# Mapping a minibinder interface on a Rho-binding antiterminator

The difficulty with this site is that it asks for two kinds of chemistry at once. The target is a Rho-binding antiterminator from a Gemmatimonadota bacterium, possibly a single domain of it. Its exposed helix carries acids (D24, E27) close to greasy V31, and its neighboring strands and loops mix more acids (D56, D61, E64) with V57, F58, P17 and a few basic residues. A binder must answer the charges without giving up hydrophobic contact.

Nothing here was measured: the structures and the rankings are all products of computation.

Target sequence: MPGSDMPGNDKTDEYQPIACSFHDRLEAAAVTRTECELVYRGSDGAQATEVLRIADVFSRDGAEYITNDAGEQIRLDRIISLDGVALPPD

The binder is a 93-residue minibinder that meets the target mostly through its helices 2 and 3. Each mutant below is compared with the incumbent, the best design so far.

Starting binder: NPPPPLTPAQMRELERLFRELERELREIRRAAKDSKSKFIRRMVRYLIRAVGLFKRLIAAQGKGVRIAFENLLDFFRRIRRNMAELREALAAQ

## Helix 3 beside E27 and D56

The first mutant carried R78D and E85D, and it ranked lower, so the incumbent stayed. In the incumbent, the binder's R78 on helix 3 formed a salt bridge with target E27 and lay against D56, though near the like-charged R33. E85 made only slight contact with S59. The model gave no dependable placement for the new side chains. Probably an acid at 78 is repelled by E27 and D56.

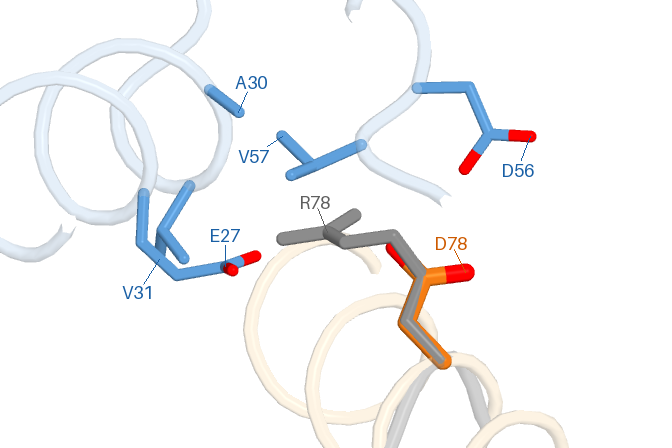
R78D laid onto the earlier design's pose, with the old side chain gray, the new one orange and target residues E27, A30, V31, D56 and V57 blue. Throughout, dashed lines are the polar contacts of just the one model drawn; some don't hold up in repeat predictions, and the text doesn't count them.

Next came I67M with R78E. By the model this mutant was less likely to bind, and it was dropped. I67 sits in a binder loop and had covered target V31; methionine is also hydrophobic, so that swap looks milder. R78E again put a negative charge near the target's acids, the likelier problem, but the two mutations were not separated and neither new contact could be read with confidence.

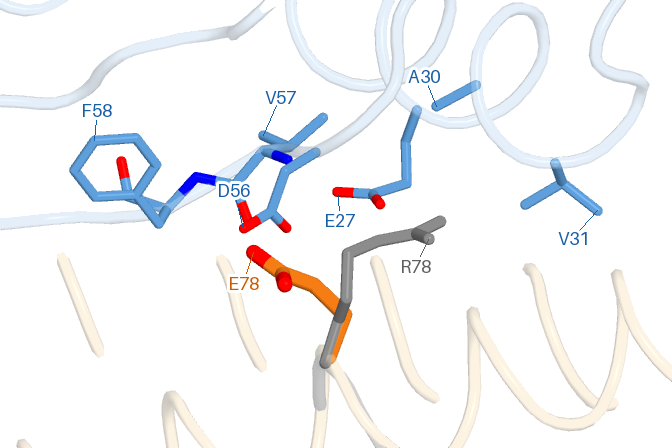
R78E laid onto the earlier design's pose, near target residues E27, A30, V31, D56, V57 and F58.

L53I and E85L followed, a pair computed to be unfavorable; the incumbent was kept. On helix 2, L53 had rested against target E27, while E85 touched S59 only lightly. Leucine and isoleucine are close in size and greasiness, and the new pose was uncertain, so the contacts do not explain this result.

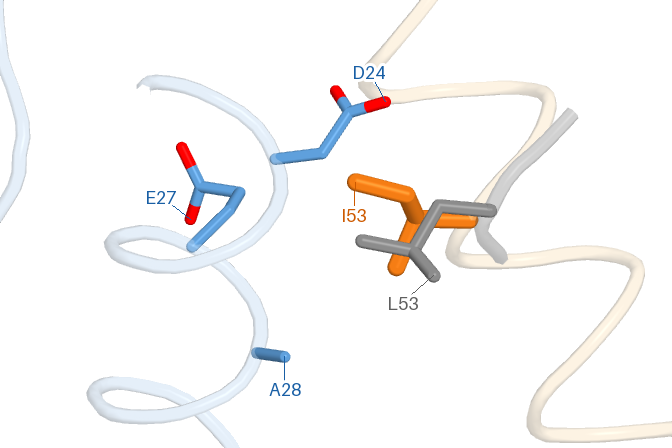
L53I near target residues D24, E27 and A28.

## Helix 2, from P17 to V31

A triple mutant, F39Y, L57R and R81K, ranked lower than the incumbent and was set aside. L57 on helix 2 had packed against target V31, where a charged arginine is a poor replacement for a greasy side chain. R81 on helix 3 had paired with D56 and hydrogen-bonded to the backbone of V57; lysine keeps the charge but has a different shape. F39 had only grazed S59 and G62. L57R is the natural suspect, though nothing isolates it.

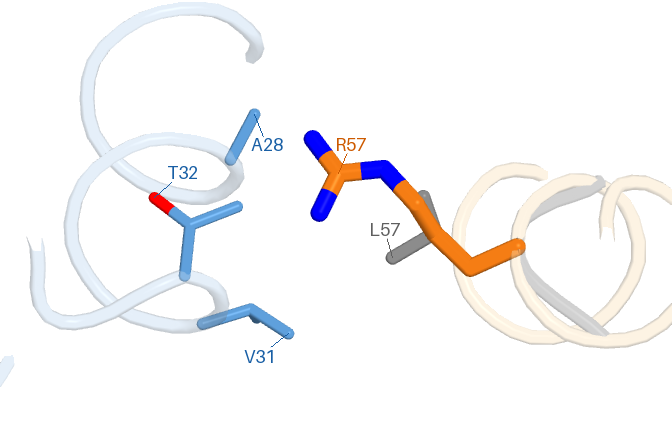
L57R laid onto the earlier design's pose, near target residues A28, V31 and T32.

The mutant with R42G and R78A was also less likely to bind, by the model, and did not replace the incumbent. R42 on helix 2 had lain against target P17, and glycine has no side chain to do that. R78A removed the positive charge facing E27 and D56. Either loss could matter, and no trustworthy pose was available to weigh them.

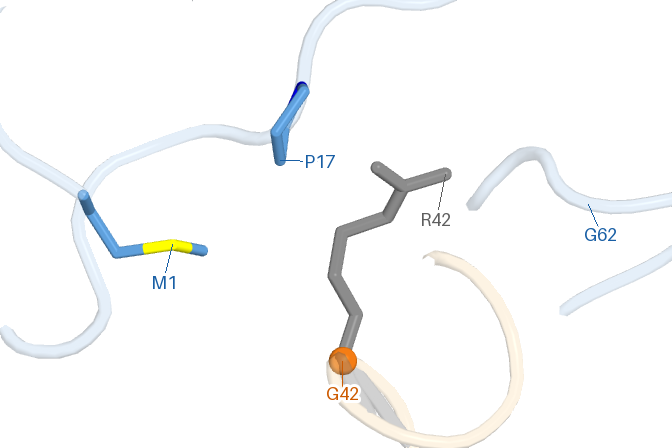
R42G laid onto the earlier design's pose, near target residues M1, P17 and G62.

R78A appeared again, this time with F39E, and the pair was computed to be unfavorable; the incumbent held. Alanine cannot form the salt bridge that R78 made with target E27. F39E swapped an aromatic ring for an acid at a spot that had made only light contact with S59 and G62. The missing charge at 78 is a plausible cause, but not a proven one.

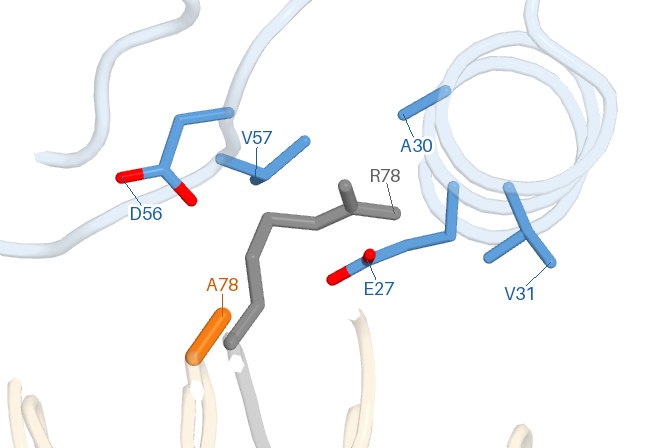
R78A near target residues E27, A30, V31, D56 and V57.

Then F39H was combined with R78W. This mutant ranked lower, leaving the incumbent in place. Tryptophan offers a large aromatic surface but no positive charge, which suggests that bulk does not make up for the lost pairing with target E27. The placement of both new residues was doubtful.

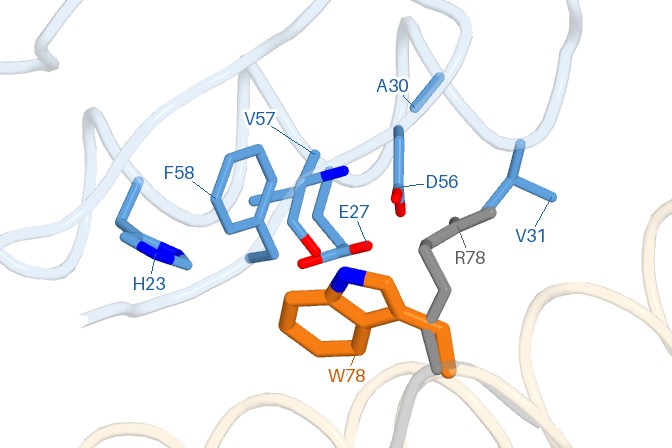
R78W laid onto the earlier design's pose, near target residues H23, E27, A30, V31, D56, V57 and F58.

R78Q came with E85R, and the model again judged the mutant less likely to bind than the incumbent, which remained. Glutamine is polar and fairly long, yet uncharged, so it cannot replace the salt bridge to target E27. What E85R contributed is unknown, since its new contacts were not resolved.

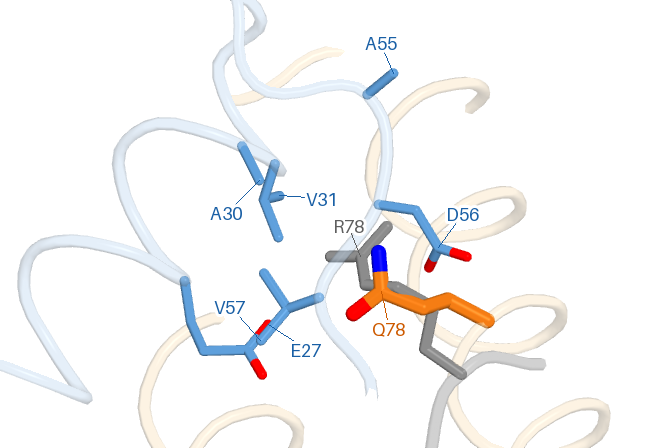
R78Q near target residues E27, A30, V31, A55, D56 and V57.

## The S59 to E64 edge

The next mutant changed two helix 2 positions, M43D and Y46H. It ranked far higher and became the incumbent. M43 had just brushed target S59; D43 hydrogen-bonded to it. Y46 had packed on H23, and H46 kept that contact while adding a hydrogen bond to E64. The unchanged R42 also gained a hydrogen bond to S59. Smaller polar side chains seem to suit this polar edge, but the credit belongs to the pair.

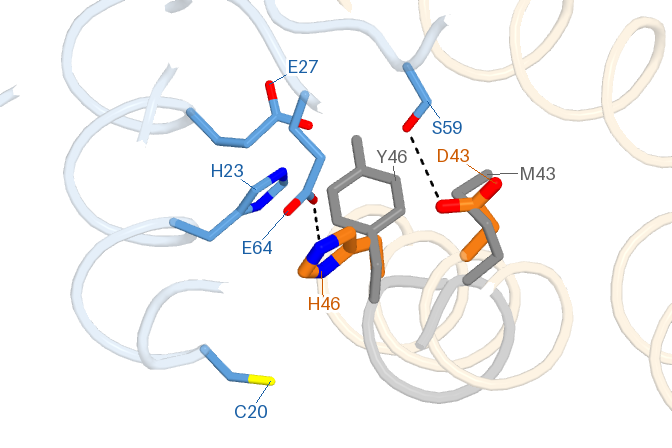
Y46H and M43D near target residues C20, H23, E27, S59 and E64.

On that background, R42F and L53F were introduced together. The mutant was computed to be favorable and was carried forward. R42 had paired with target E64 and hydrogen-bonded to S59 and the backbone of G62; F42 gave these up to pack on Y15, P17, G62, A63 and E64. F53 reached D24 and A28 as well as E27. There were costs: H46 no longer packed on H23, and R49 lost its salt bridge with D24. Wider aromatic contact may have outweighed them, though the two mutations cannot be ranked against each other.

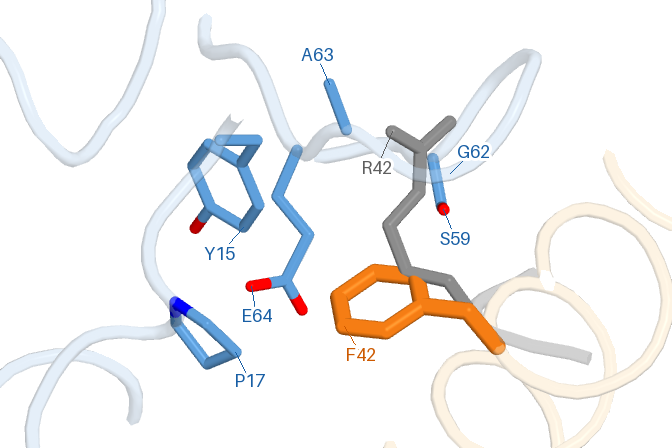
R42F, with the old binder laid onto the new pose, near target residues Y15, P17, S59, G62, A63 and E64.

D43I and H46Y were tried next, and this mutant ranked far lower; the incumbent stayed. D43 had hydrogen-bonded to target S59 and to the backbone of D61 and G62, despite the like charge of D61. I43 kept only a faint touch on S59. Y46 regained contact with H23 but lost the hydrogen bond to E64. Isoleucine cannot hydrogen-bond through its side chain, a likely part of the penalty, which the two mutations share.

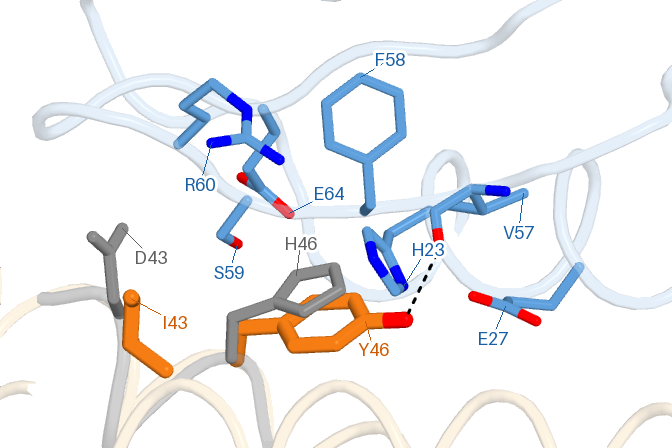
H46Y and D43I near target residues H23, E27, V57, F58, S59, R60 and E64.

## Position 42 and its neighbors

F42Y with R49E came out about level with the incumbent, which was retained. Y42 still packed on target P17 and G62 but lost Y15, A63 and E64. R49 on helix 2 had paired with E64, and E49 instead packed on C20. Elsewhere, H46 gained a hydrogen bond to H23, and N82 on helix 3 packed on F58 and hydrogen-bonded to the backbone of S59. These gains may have offset the losses.

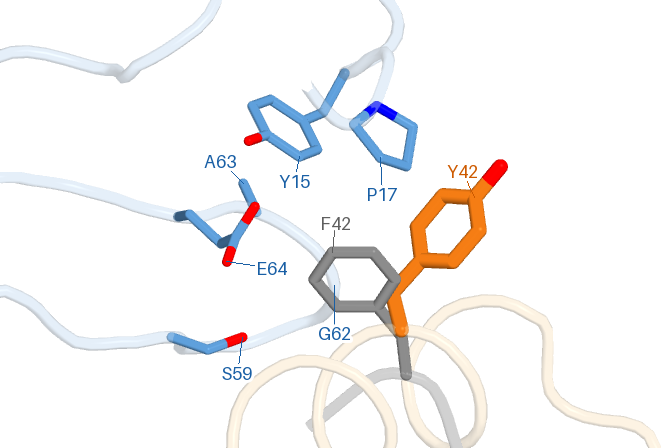
F42Y near target residues Y15, P17, S59, G62, A63 and E64.

D43E and R78F made a mutant that was far less likely to bind, by the model, and it was rejected. Glutamate keeps the charge of D43 but is longer, which may disturb the hydrogen bonds around target S59. R78F removed the positive charge that now paired with both E27 and D56. The new pose was unreliable, so the blame cannot be divided.

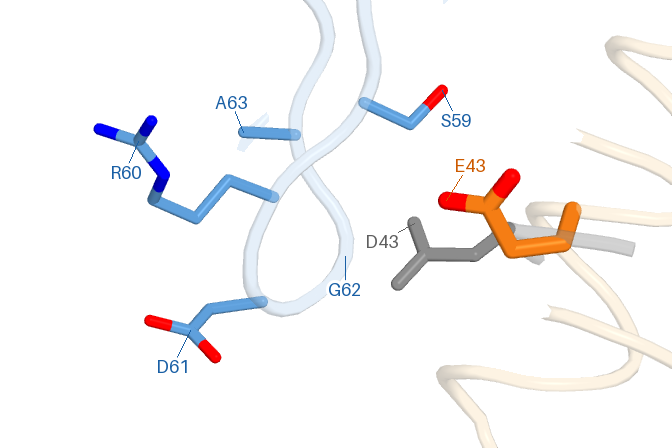
D43E near target residues S59, R60, D61, G62 and A63.

F42Y returned, now beside R78Y, and the result was computed to be strongly unfavorable; the incumbent was unchanged. Since F42Y had also been part of a mutant that held level, suspicion falls on R78Y. Tyrosine is aromatic and polar but lacks the positive charge that R78 offered target E27 and D56.

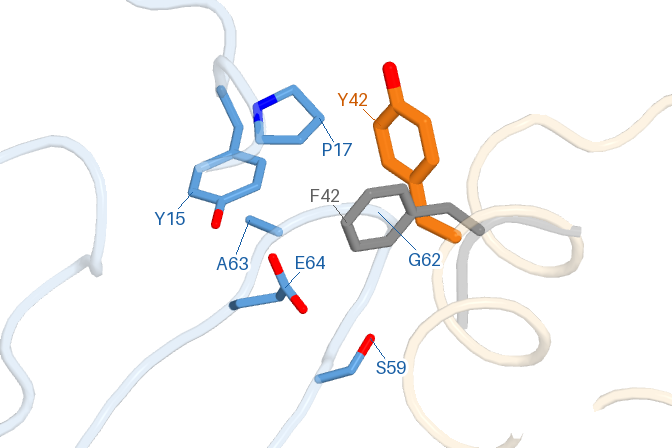
F42Y near target residues Y15, P17, S59, G62, A63 and E64.

## Hydrophobic contacts on helices 2 and 3

Another triple mutant, F39A, F42M and F75L, ranked higher and became the new incumbent. A39 kept contact with target D61 but not G62. M42 held Y15, P17 and G62 while losing A63 and E64. L75, on helix 3, still packed on V31 but no longer on E27. R78 lost its salt bridge with E27 and gained a hydrogen bond to the backbone of A55, and N82 packed on F58. Smaller side chains may have let the helices settle differently, but no single mutation can be credited.

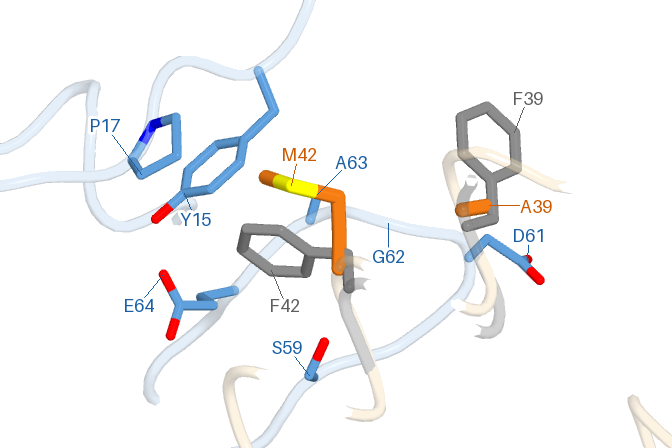
F42M and F39A near target residues Y15, P17, S59, D61, G62, A63 and E64.

Finally, R26E was paired with M42F, and the mutant was predicted to be on a par with the incumbent, which was kept. R26 on helix 1 had no steady contact with the target, and neither did E26. F42 recovered A63 and E64, and D74 gained a salt bridge with target R33, but K38 lost its salt bridge with E14. Phenylalanine and methionine are both large and hydrophobic, which may explain the near tie.

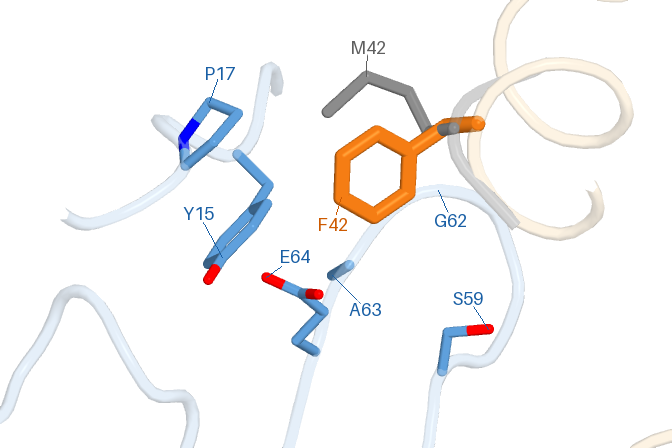
M42F near target residues Y15, P17, S59, G62, A63 and E64.

The best design overall is therefore the one with F39A, R42M, M43D, Y46H, L53F and F75L relative to the start. It is predicted to rank far above the starting binder, with a confidently modelled interface.

Final binder: NPPPPLTPAQMRELERLFRELERELREIRRAAKDSKSKAIRMDVRHLIRAVGFFKRLIAAQGKGVRIAFENLLDLFRRIRRNMAELREALAAQ

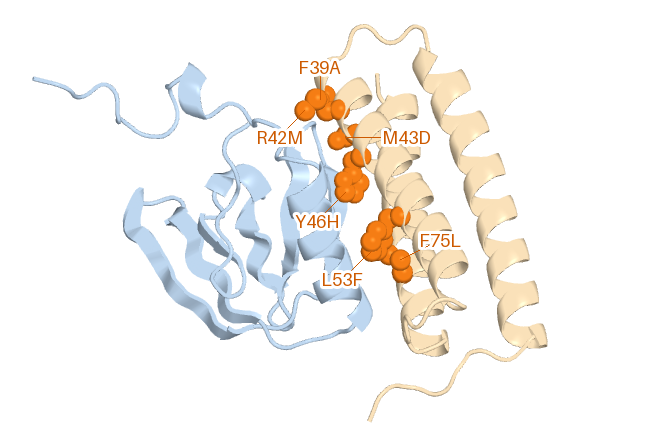
The whole final complex, with the target pale blue, the binder pale orange and the side chains that differ from the start shown as orange spheres.

## What this target wants from a binder

The predictions favor a positive charge at binder position 78, facing target D56 and E27. Acidic, aromatic, small and neutral polar replacements all ranked lower there, though always alongside another mutation. R81, which also pairs with D56, was changed only once, in company.

Along the S59 to E64 edge, they favor D43 and H46, compact side chains that can hydrogen-bond. This pair rose together and fell together when replaced, so their shares remain unknown. Greasy I43 and longer E43 both appeared in mutants that did far worse.

Position 42 favors a large, mostly hydrophobic side chain against Y15 and P17. Phenylalanine and methionine looked nearly interchangeable, and tyrosine was tolerated in one mutant. Near V31, the predictions favor keeping L57, I67 and L75 hydrophobic, and avoiding a charge at 57. F53 and A39 arrived in improved groups, so their individual value is still open.